Designing a Helical Minibinder for a Mucilaginibacter DUF4468 Protein

A binder for this site had to cover exposed nonpolar side chains while accommodating the acidic and polar groups around them. Burying hydrocarbon is favorable, but burying a charge without a partner is costly. The target was a DUF4468 domain-containing protein from Mucilaginibacter, and the binder had 64 residues.

Target sequence: MKRIIGIIIFAACLSIKASAQTFDVPVNYRFDKQTNYHLYEQDIVKAADWLQKTHWGTETKKTEAITQFVLKWAQGVPYITVELKPAIMDLADANPQLGFIYMAQYCKYAIQHPDNFNTVDANVDALKAVIAKYQAEPTHKRDTQVERLIEIEKANQLDEWIKNDFTL

Starting binder sequence: DEAQEALDEEEIFHYELLLEILEELIEETEPGGEENEAYKRNYARFKAKAEFLKRRVAAARAAR

Modelled complex:
């Protein structure tokens, strides 16, 4: 008996390159205690990628909608705890979008590491994304806390900073 | 009157969302049964941050 089901695999390779650039928020999404949050995980990953790549001020209404989508998912999801500690809030003082870059990238990491999640590694990954976003944005406002974090990353000491200053 | 940097709509939106999150965090860290000094420190820091953000948003809205 021949199985033809394997034909589906051939198309997957062609779609990867376009997904981050064309993301749109799902129509009429709703996040409450009855929602199956797993159904939106790929949308959250795409949202995180879109927010990371899209320059501030160039797609303001869409940026606001995607940011709110990520926030509402992250607030409701029962299997991921995103903790915005004071040290993270400080990184958003001059550039408020950075708080949501952290949130989105933390959620993306958690979605992509369901069986081997490590909180320190998740924070290293999210903070690298915050630094990268700050540096990539031509309109960023200078923030001495972010500039200091850049030097910590260059010294390969983000994990130590997370353990000492972030938790304190 | 401080030398306030001009904030665009996108920045104001994100500051307002951060403030909403911060008010939730303040409520969650309120010390009436807290276990350690980190929780007490976080509560004080969140309250200070909330005052900072409220002033930044209020100044930006008054300038518009």
């Amino acid at each position: 008996m021949k199985r033809i089901i394997g034909i589906i695999i051939f198309a997957a390779c062609l779609s990867i390159k376009a997904s981050a650039q064309t993301f749109d928020v799902p129509v009429n999404y709703r996040f409450d205690k009855q929602t199956n949050y797993h159904l939106y995980e790929q949308d959250i990953v795409k949202a995180a990628d879109w927010l990371q790549k899209t320059h501030w001020g160039t797609e303001t209404k869409k940026t606001e909608a995607i940011t709110q989508f990520v926030l509402k998912w992250a607030q409701g999801v029962p299997y991921i705890t995103v903790e915005l500690k004071p040290a993270i809030m400080d990184l958003a003082d001059a550039n408020p979008q950075l708080g949501f870059i952290y949130m989105a990238q933390y959620c993306k990491y958690a979605i992509q590491h369901p069986d081997n999640f490590n909180t320190v590694d998740a924070n290293v990954d999210a903070l690298k994304a915050v630094i990268a976003k700050y540096q990539a944005e031509p309109t960023h406002k200078r923030d001495t806390q972010v500039e200091r974090l850049i030097e910590i990353e260059k010294a390969n000491q983000l994990d130590e900073w997370i353990k000492n200053d972030f938790t304190l | 009157d401080e030398a306030q940097e001009a904030l665009d709509e996108e920045e104001i939106f994100h500051y307002e969302l951060l403030l909403e999150i911060l008010e939730e965090l303040i409520e969650e860290t309120e010390p009436g049964g807290e276990e350690n000094e980190a929780y007490k420190r976080n509560y004080a820091r969140f309250k200070a941050k909330a005052e900072f953000l409220k002033r930044r948003v209020a100044a930006a809205r008054a300038a518009r």

All structures and effects described here were computed, and none was confirmed by experiment.

At the start, the binder's first helix lay across target L71, M89, P96 and F100, with polar contacts at T60, T67 and Q97. Its second helix faced target P86, D90 and D93. Each trial made two changes to the reference, meaning the best design so far, which was initially the starting binder.

Trial 1. L17M and R45N made predicted binding much weaker. Binder L17 had rested on target L71 and F100, while R45 had touched target P86 and formed a salt bridge with D90. The variant had no reliable placement, so the loss could not be traced to either change.

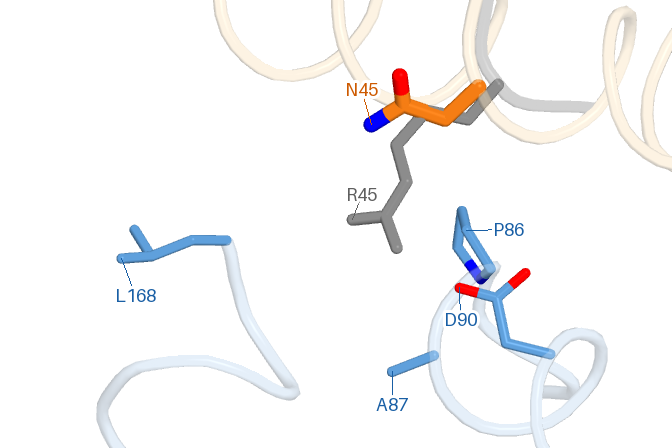
R45N overlaid on the earlier pose near target P86 and D90, with the old side chain gray, the new one orange and target residues blue. In every panel, a dashed line is a polar contact in that particular model; the text goes by what most predictions agree on, which may be fewer bonds.

Trial 2. With E5N and F13N, computed binding fell sharply, and the binder could not be positioned with confidence. Binder E5 had made no lasting contact, whereas F13 had lain against target E64. Asparagine offers little nonpolar surface and favors helices poorly, and either property may have mattered.

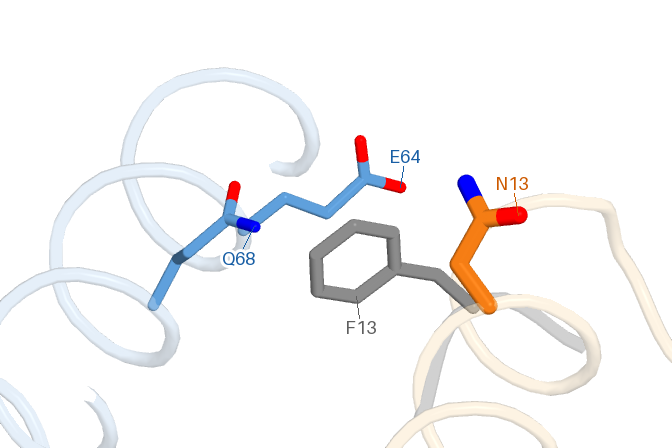
F13N overlaid on the earlier pose near target E64 and Q68.

Trial 3. Y15F and R41K left predicted binding essentially unchanged, and the reference stood. Binder F15 still lay against target D93 and P96 but lacked the tyrosine's hydrogen bond to the D93 backbone, suggesting that the hydroxyl was dispensable. Position 41 stayed clear of the target.

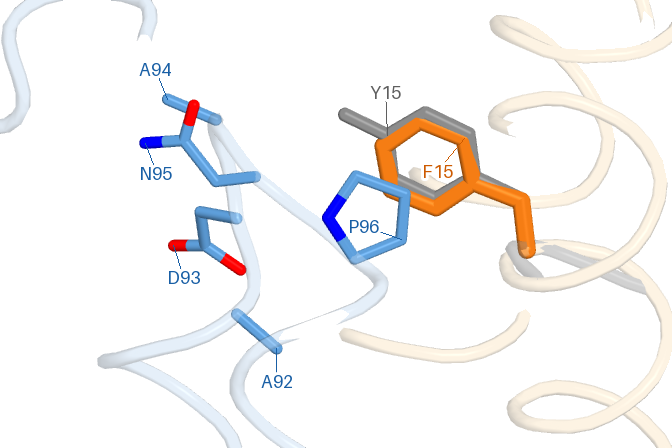
Y15F beside target D93 and P96.

Trial 4. Computed binding went down with H14N and L17Y. Binder H14 had hydrogen-bonded to target T67 and nestled among P96, Q97 and F100; asparagine kept none of this. In an altered pose, binder Y17 left target L71 and F100 and hydrogen-bonded to the backbone of T60 and E64. These polar contacts apparently could not replace the nonpolar packing.

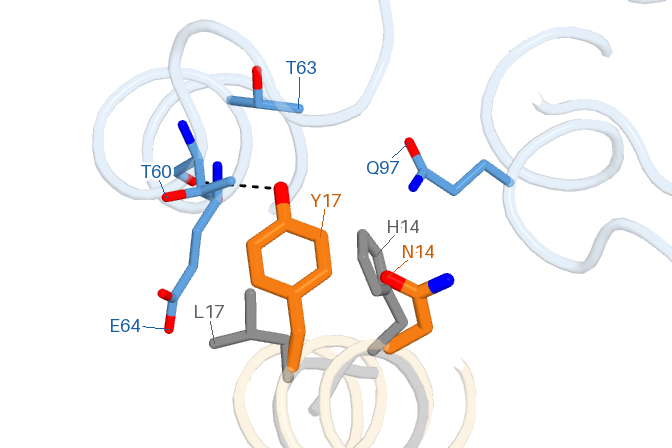
L17Y and H14N near target T60, T63, E64 and Q97, with the old binder overlaid on the new pose.

Trial 5. E9K and F13Q weakened predicted binding. Lysine removed a possible repulsion between binder E9 and target E64 but found no partner. The pose shifted, and binder Q13 only grazed E64. As in trial 2, a polar amide at position 13 accompanied a loss.

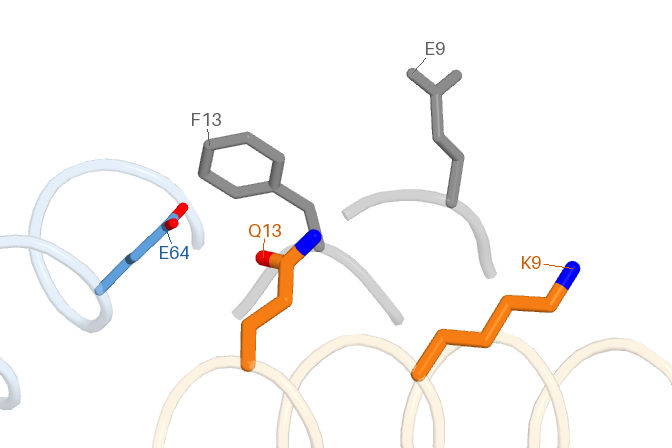
F13Q and E9K near target E64, with the old binder overlaid on the new pose.

Trial 6. L18V with R45F gave about the same computed binding, so the pair was not kept. In a different pose, binder V18 retained target P96 and F100 but no longer reached M89. Binder F45 traded the salt bridge to target D90 for packing on L84, K85, P86 and M89. A gain and a loss may have canceled.

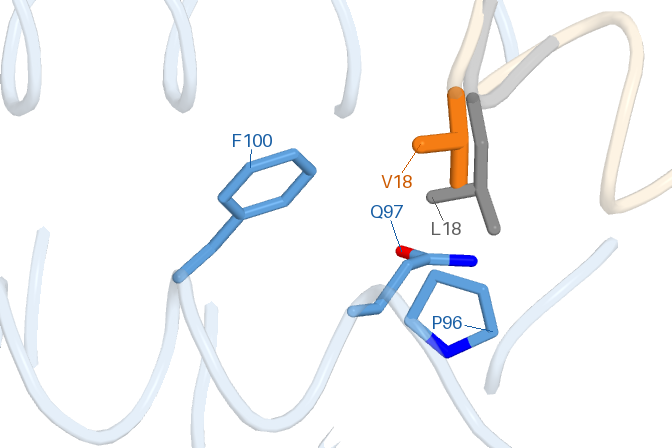
L18V near target P96 and F100, with the old binder overlaid on the new pose.

Trial 7. After L17V and R41H, predicted binding held level and the reference remained. The shorter binder V17 kept target F100 but lost L71, while binder F13 gained contact with target T67 and Q68, perhaps compensating. Position 41 again had no steady partner.

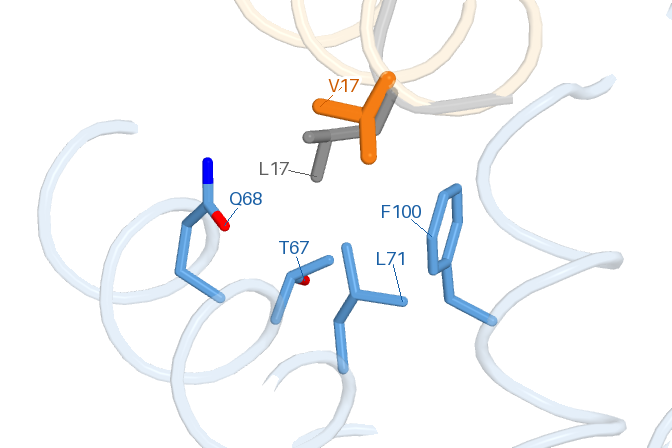
L17V near target L71 and F100.

Trial 8. E30R and R45F strengthened predicted binding, and this variant became the reference. Binder F45 lay on target P86, M89 and D90, suggesting that a ring suited this partly nonpolar surface despite the lost salt bridge. Binder R30, in the loop, made no lasting contact, although it did make the binder less negative. Since R45F had also appeared in the neutral trial 6, it could not be given sole credit.

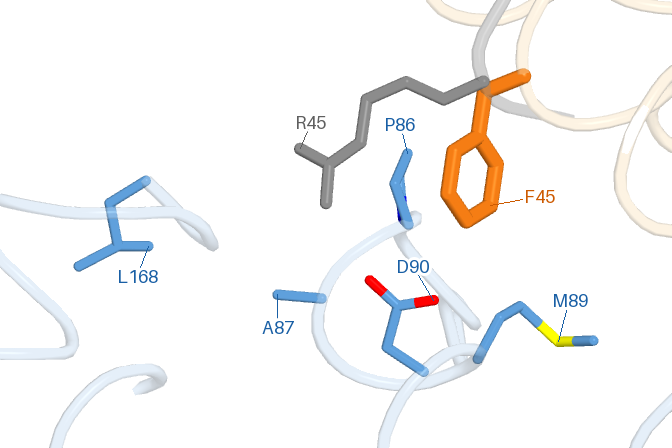
R45F beside target P86, M89 and D90.

Trial 9. Computed binding dropped steeply with L17H and F46I. The pose changed: binder H17 abandoned target L71 and F100 to hydrogen-bond with E64, and binder position 46 moved from target P86 to Q75. Like tyrosine, histidine may have been too polar for the patch that leucine had covered.

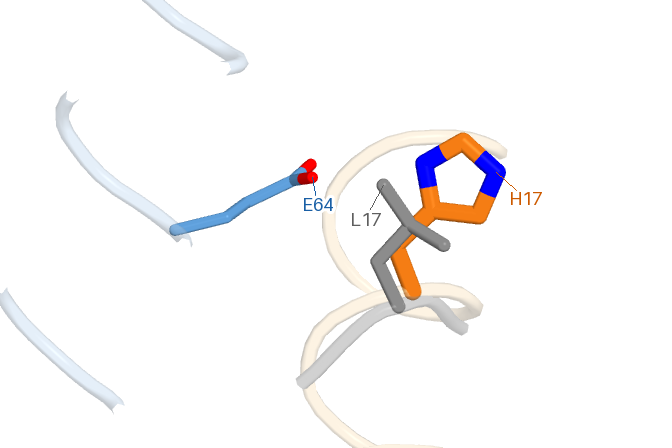
L17H near target E64, with the old binder overlaid on the new pose.

Trial 10. I21V and E24Y made little difference to predicted binding and were set aside. Binder V21 kept target L71 but lost L84 and F100, and Y24 lacked the glutamate's faint contact with target Q75. Binder L17 gained target T67, but the contacts did not fully explain why the thinner packing was tolerated.

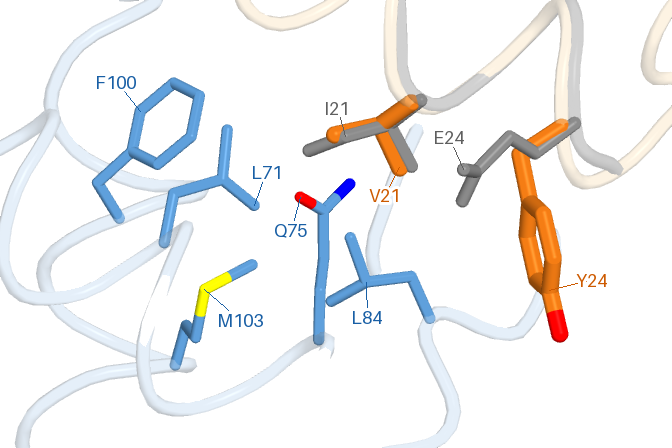
I21V and E24Y near target L71, Q75, L84 and F100.

Trial 11. With N42M and L53F, computed binding went up, and both were carried forward. Binder M42, like the asparagine, only brushed target P86. Binder F53 reached target D93, which the leucine had not, and neighboring binder F52 also settled against it. Broader coverage by the second helix may have helped, though the changes were not tested separately.

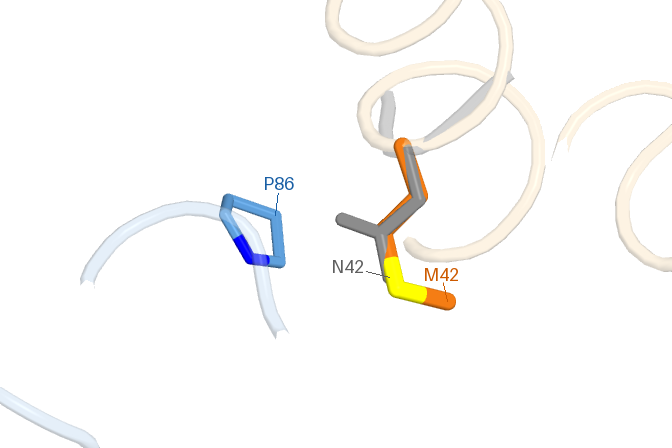
N42M beside target P86.

Trial 12. Predicted binding was far weaker with F45R and K49N, and no dependable pose emerged. Binder F45 had covered target P86, M89 and D90, while K49 had formed salt bridges with target D90 and D93. Arginine at 45 had been tolerated in the starting design, which cast suspicion on K49N without isolating it.

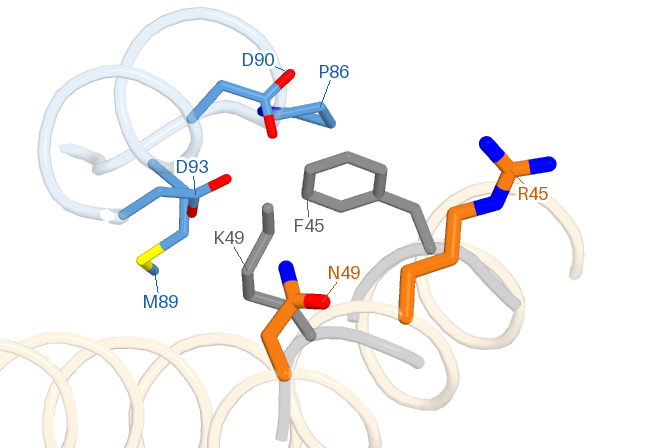
F45R and K49N overlaid on the earlier pose near target P86, M89, D90 and D93.

Trial 13. I21L and F45W lowered computed binding. Binder L21 held target L71 and L84 but missed F100, and W45 held target P86 and M89 but missed D90. Binder F46 also lost target P86, perhaps crowded by the larger ring. A new hydrogen bond from binder E24 to target Q75 did not appear to compensate.

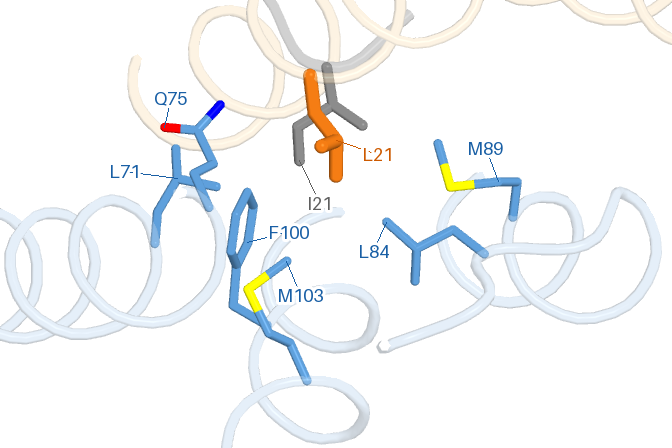
I21L near target L71, L84 and F100.

Trial 14. D1S and E11T gave stronger predicted binding and a new reference. Binder position 1 stayed off the target, while T11 kept target P96 but gave up the glutamate's salt bridge to K141. The binder's A6 backbone now hydrogen-bonded to target T60, and L7 met target W56 and G57. Along the second helix, binder M42 lay on target P86 and M89, and F45 on D93. This reseating, or the removal of negative charge facing an acidic site, may have explained the gain.

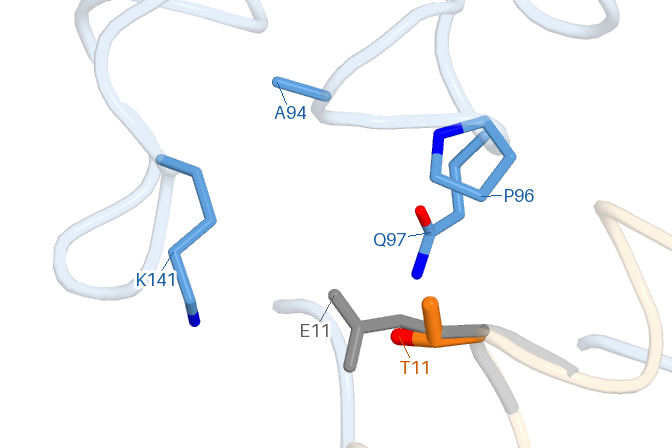
E11T near target P96, Q97 and K141.

Trial 15. Computed binding declined with Y39P and F45W. Binder Y39 had hydrogen-bonded to the target's L84 backbone and rested on K85 and P86; proline did neither and may have distorted the helix. Binder W45 moved from target D93 to P86 and M89, while binder E35 and A38 lost P86. The salt bridges of binder K49 returned without rescuing the variant.

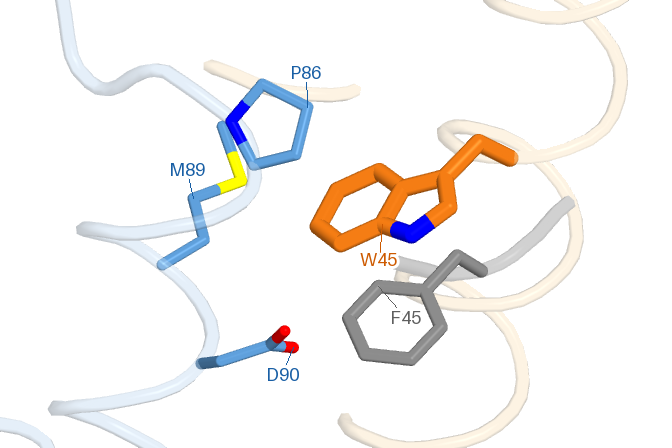
F45W near target P86, M89 and D90, with the old binder overlaid on the new pose.

Trial 16. A6L and F45Y produced weaker predicted binding. Binder Y45 hydrogen-bonded to target D90 and the P86 backbone. However, binder position 6 lost its backbone bond to target T60, and L7 lost target W56, G57 and T139. Either larger side chain could have unseated this end of the first helix.

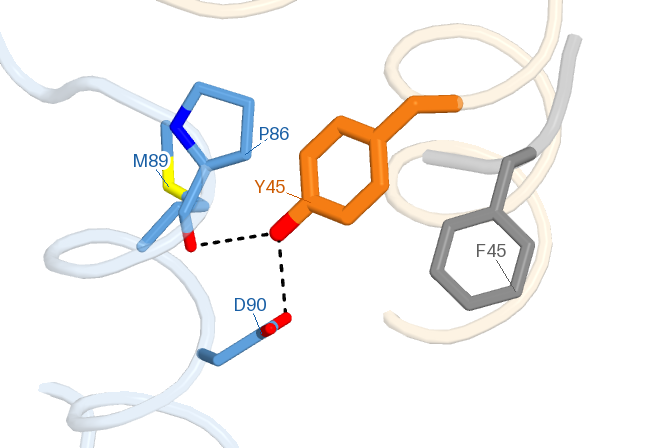
F45Y near target P86, M89 and D90, with the old binder overlaid on the new pose.

Trial 17. E24I and K49R sent computed binding down. Binder position 24 still only skimmed target Q75. Binder R49 lay on target M89 and formed a salt bridge with D93, which the lysine had scarcely reached in this reference. Yet binder A6 lost target T60 and L7 lost W56 and G57, so the local gain seemed to carry a distant cost.

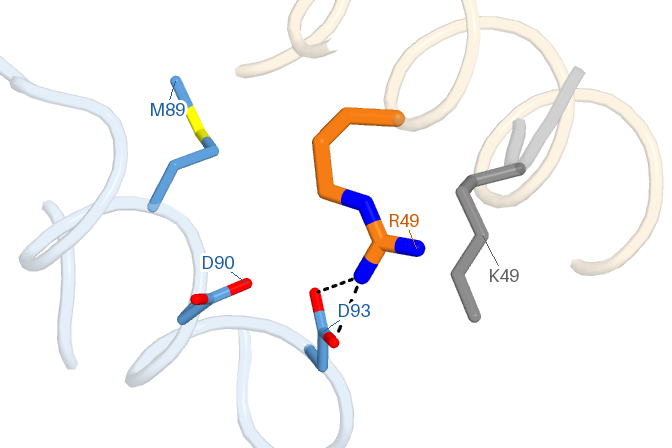
K49R near target M89, D90 and D93, with the old binder overlaid on the new pose.

Trial 18. Predicted binding was nearly the same with E10D and F13L, and neither was adopted. The shorter binder D10 lost target T60 and T63 but kept W56 and the hydrogen bonds to Q97 and the G57 backbone. Binder L13 still lay against target E64, suggesting that this position needed nonpolar bulk more than an aromatic ring.

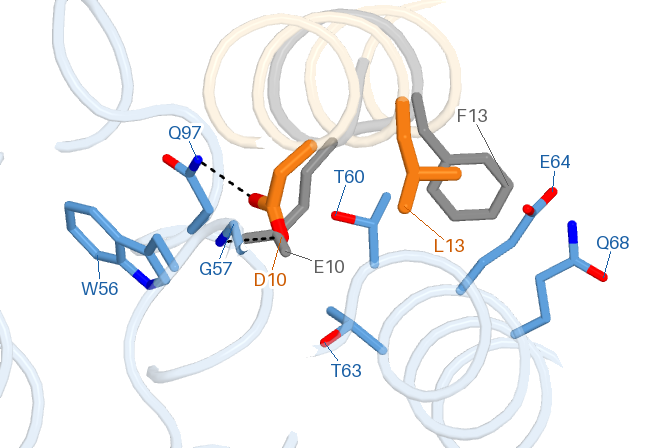
E10D and F13L near target W56, G57, E64 and Q97.

Trial 19. M42E and F46Y left predicted binding weaker. Binder M42 had covered target P86 and M89, whereas glutamate found no partner, plausibly because a charge suited that surface poorly. Binder position 46 moved from target A92 and D93 to P86, and binder Y39 lost its hydrogen bond to the target's L84 backbone.

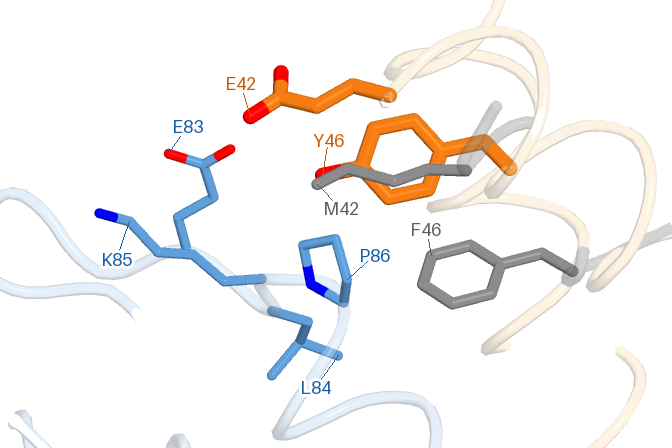
F46Y and M42E near target L84, K85 and P86, with the old binder overlaid on the new pose.

The best design was that of trial 14, carrying D1S, E11T, E30R, N42M, R45F and L53F. Its predicted binding was much stronger than that of the starting binder, and its interface was modelled with confidence.

Final binder sequence: SEAQEALDEETIFHYELLLEILEELIEETRPGGEENEAYKRMYAFFKAKAEFFKRRVAAARAAR

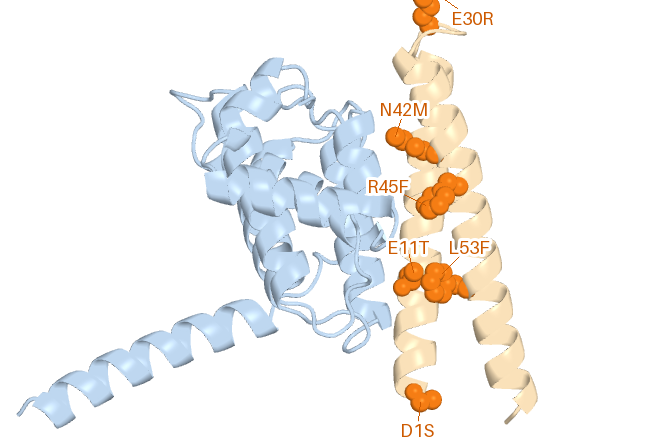
The final complex, with the target pale blue, the binder pale orange and side chains that differ from the start as orange spheres.

For this target, the predictions favored a nonpolar center, with aliphatic binder residues at 17, 18, 21 and 22 covering target L71, L84, M89, P96 and F100. Valine was tolerated at 17, 18 or 21. Around this center, they favored histidine at binder position 14 against target T67, an acid at 10 bonding to target G57 and Q97, a nonpolar residue at 13 and an aromatic ring at 15. Binder A6 and L7 seated the helix end against target T60 and W56.

On the second helix, the preferred design placed Y39 and M42 over target P86, and F45 and F46 against target D93. The predictions disfavored variants with polar residues at binder positions 13 or 17, asparagine at 14 or 49, proline at 39, glutamate at 42, or rings larger than phenylalanine at 45, although each came with a second change. Added salt bridges and hydrogen bonds brought no predicted benefit when packing elsewhere was lost.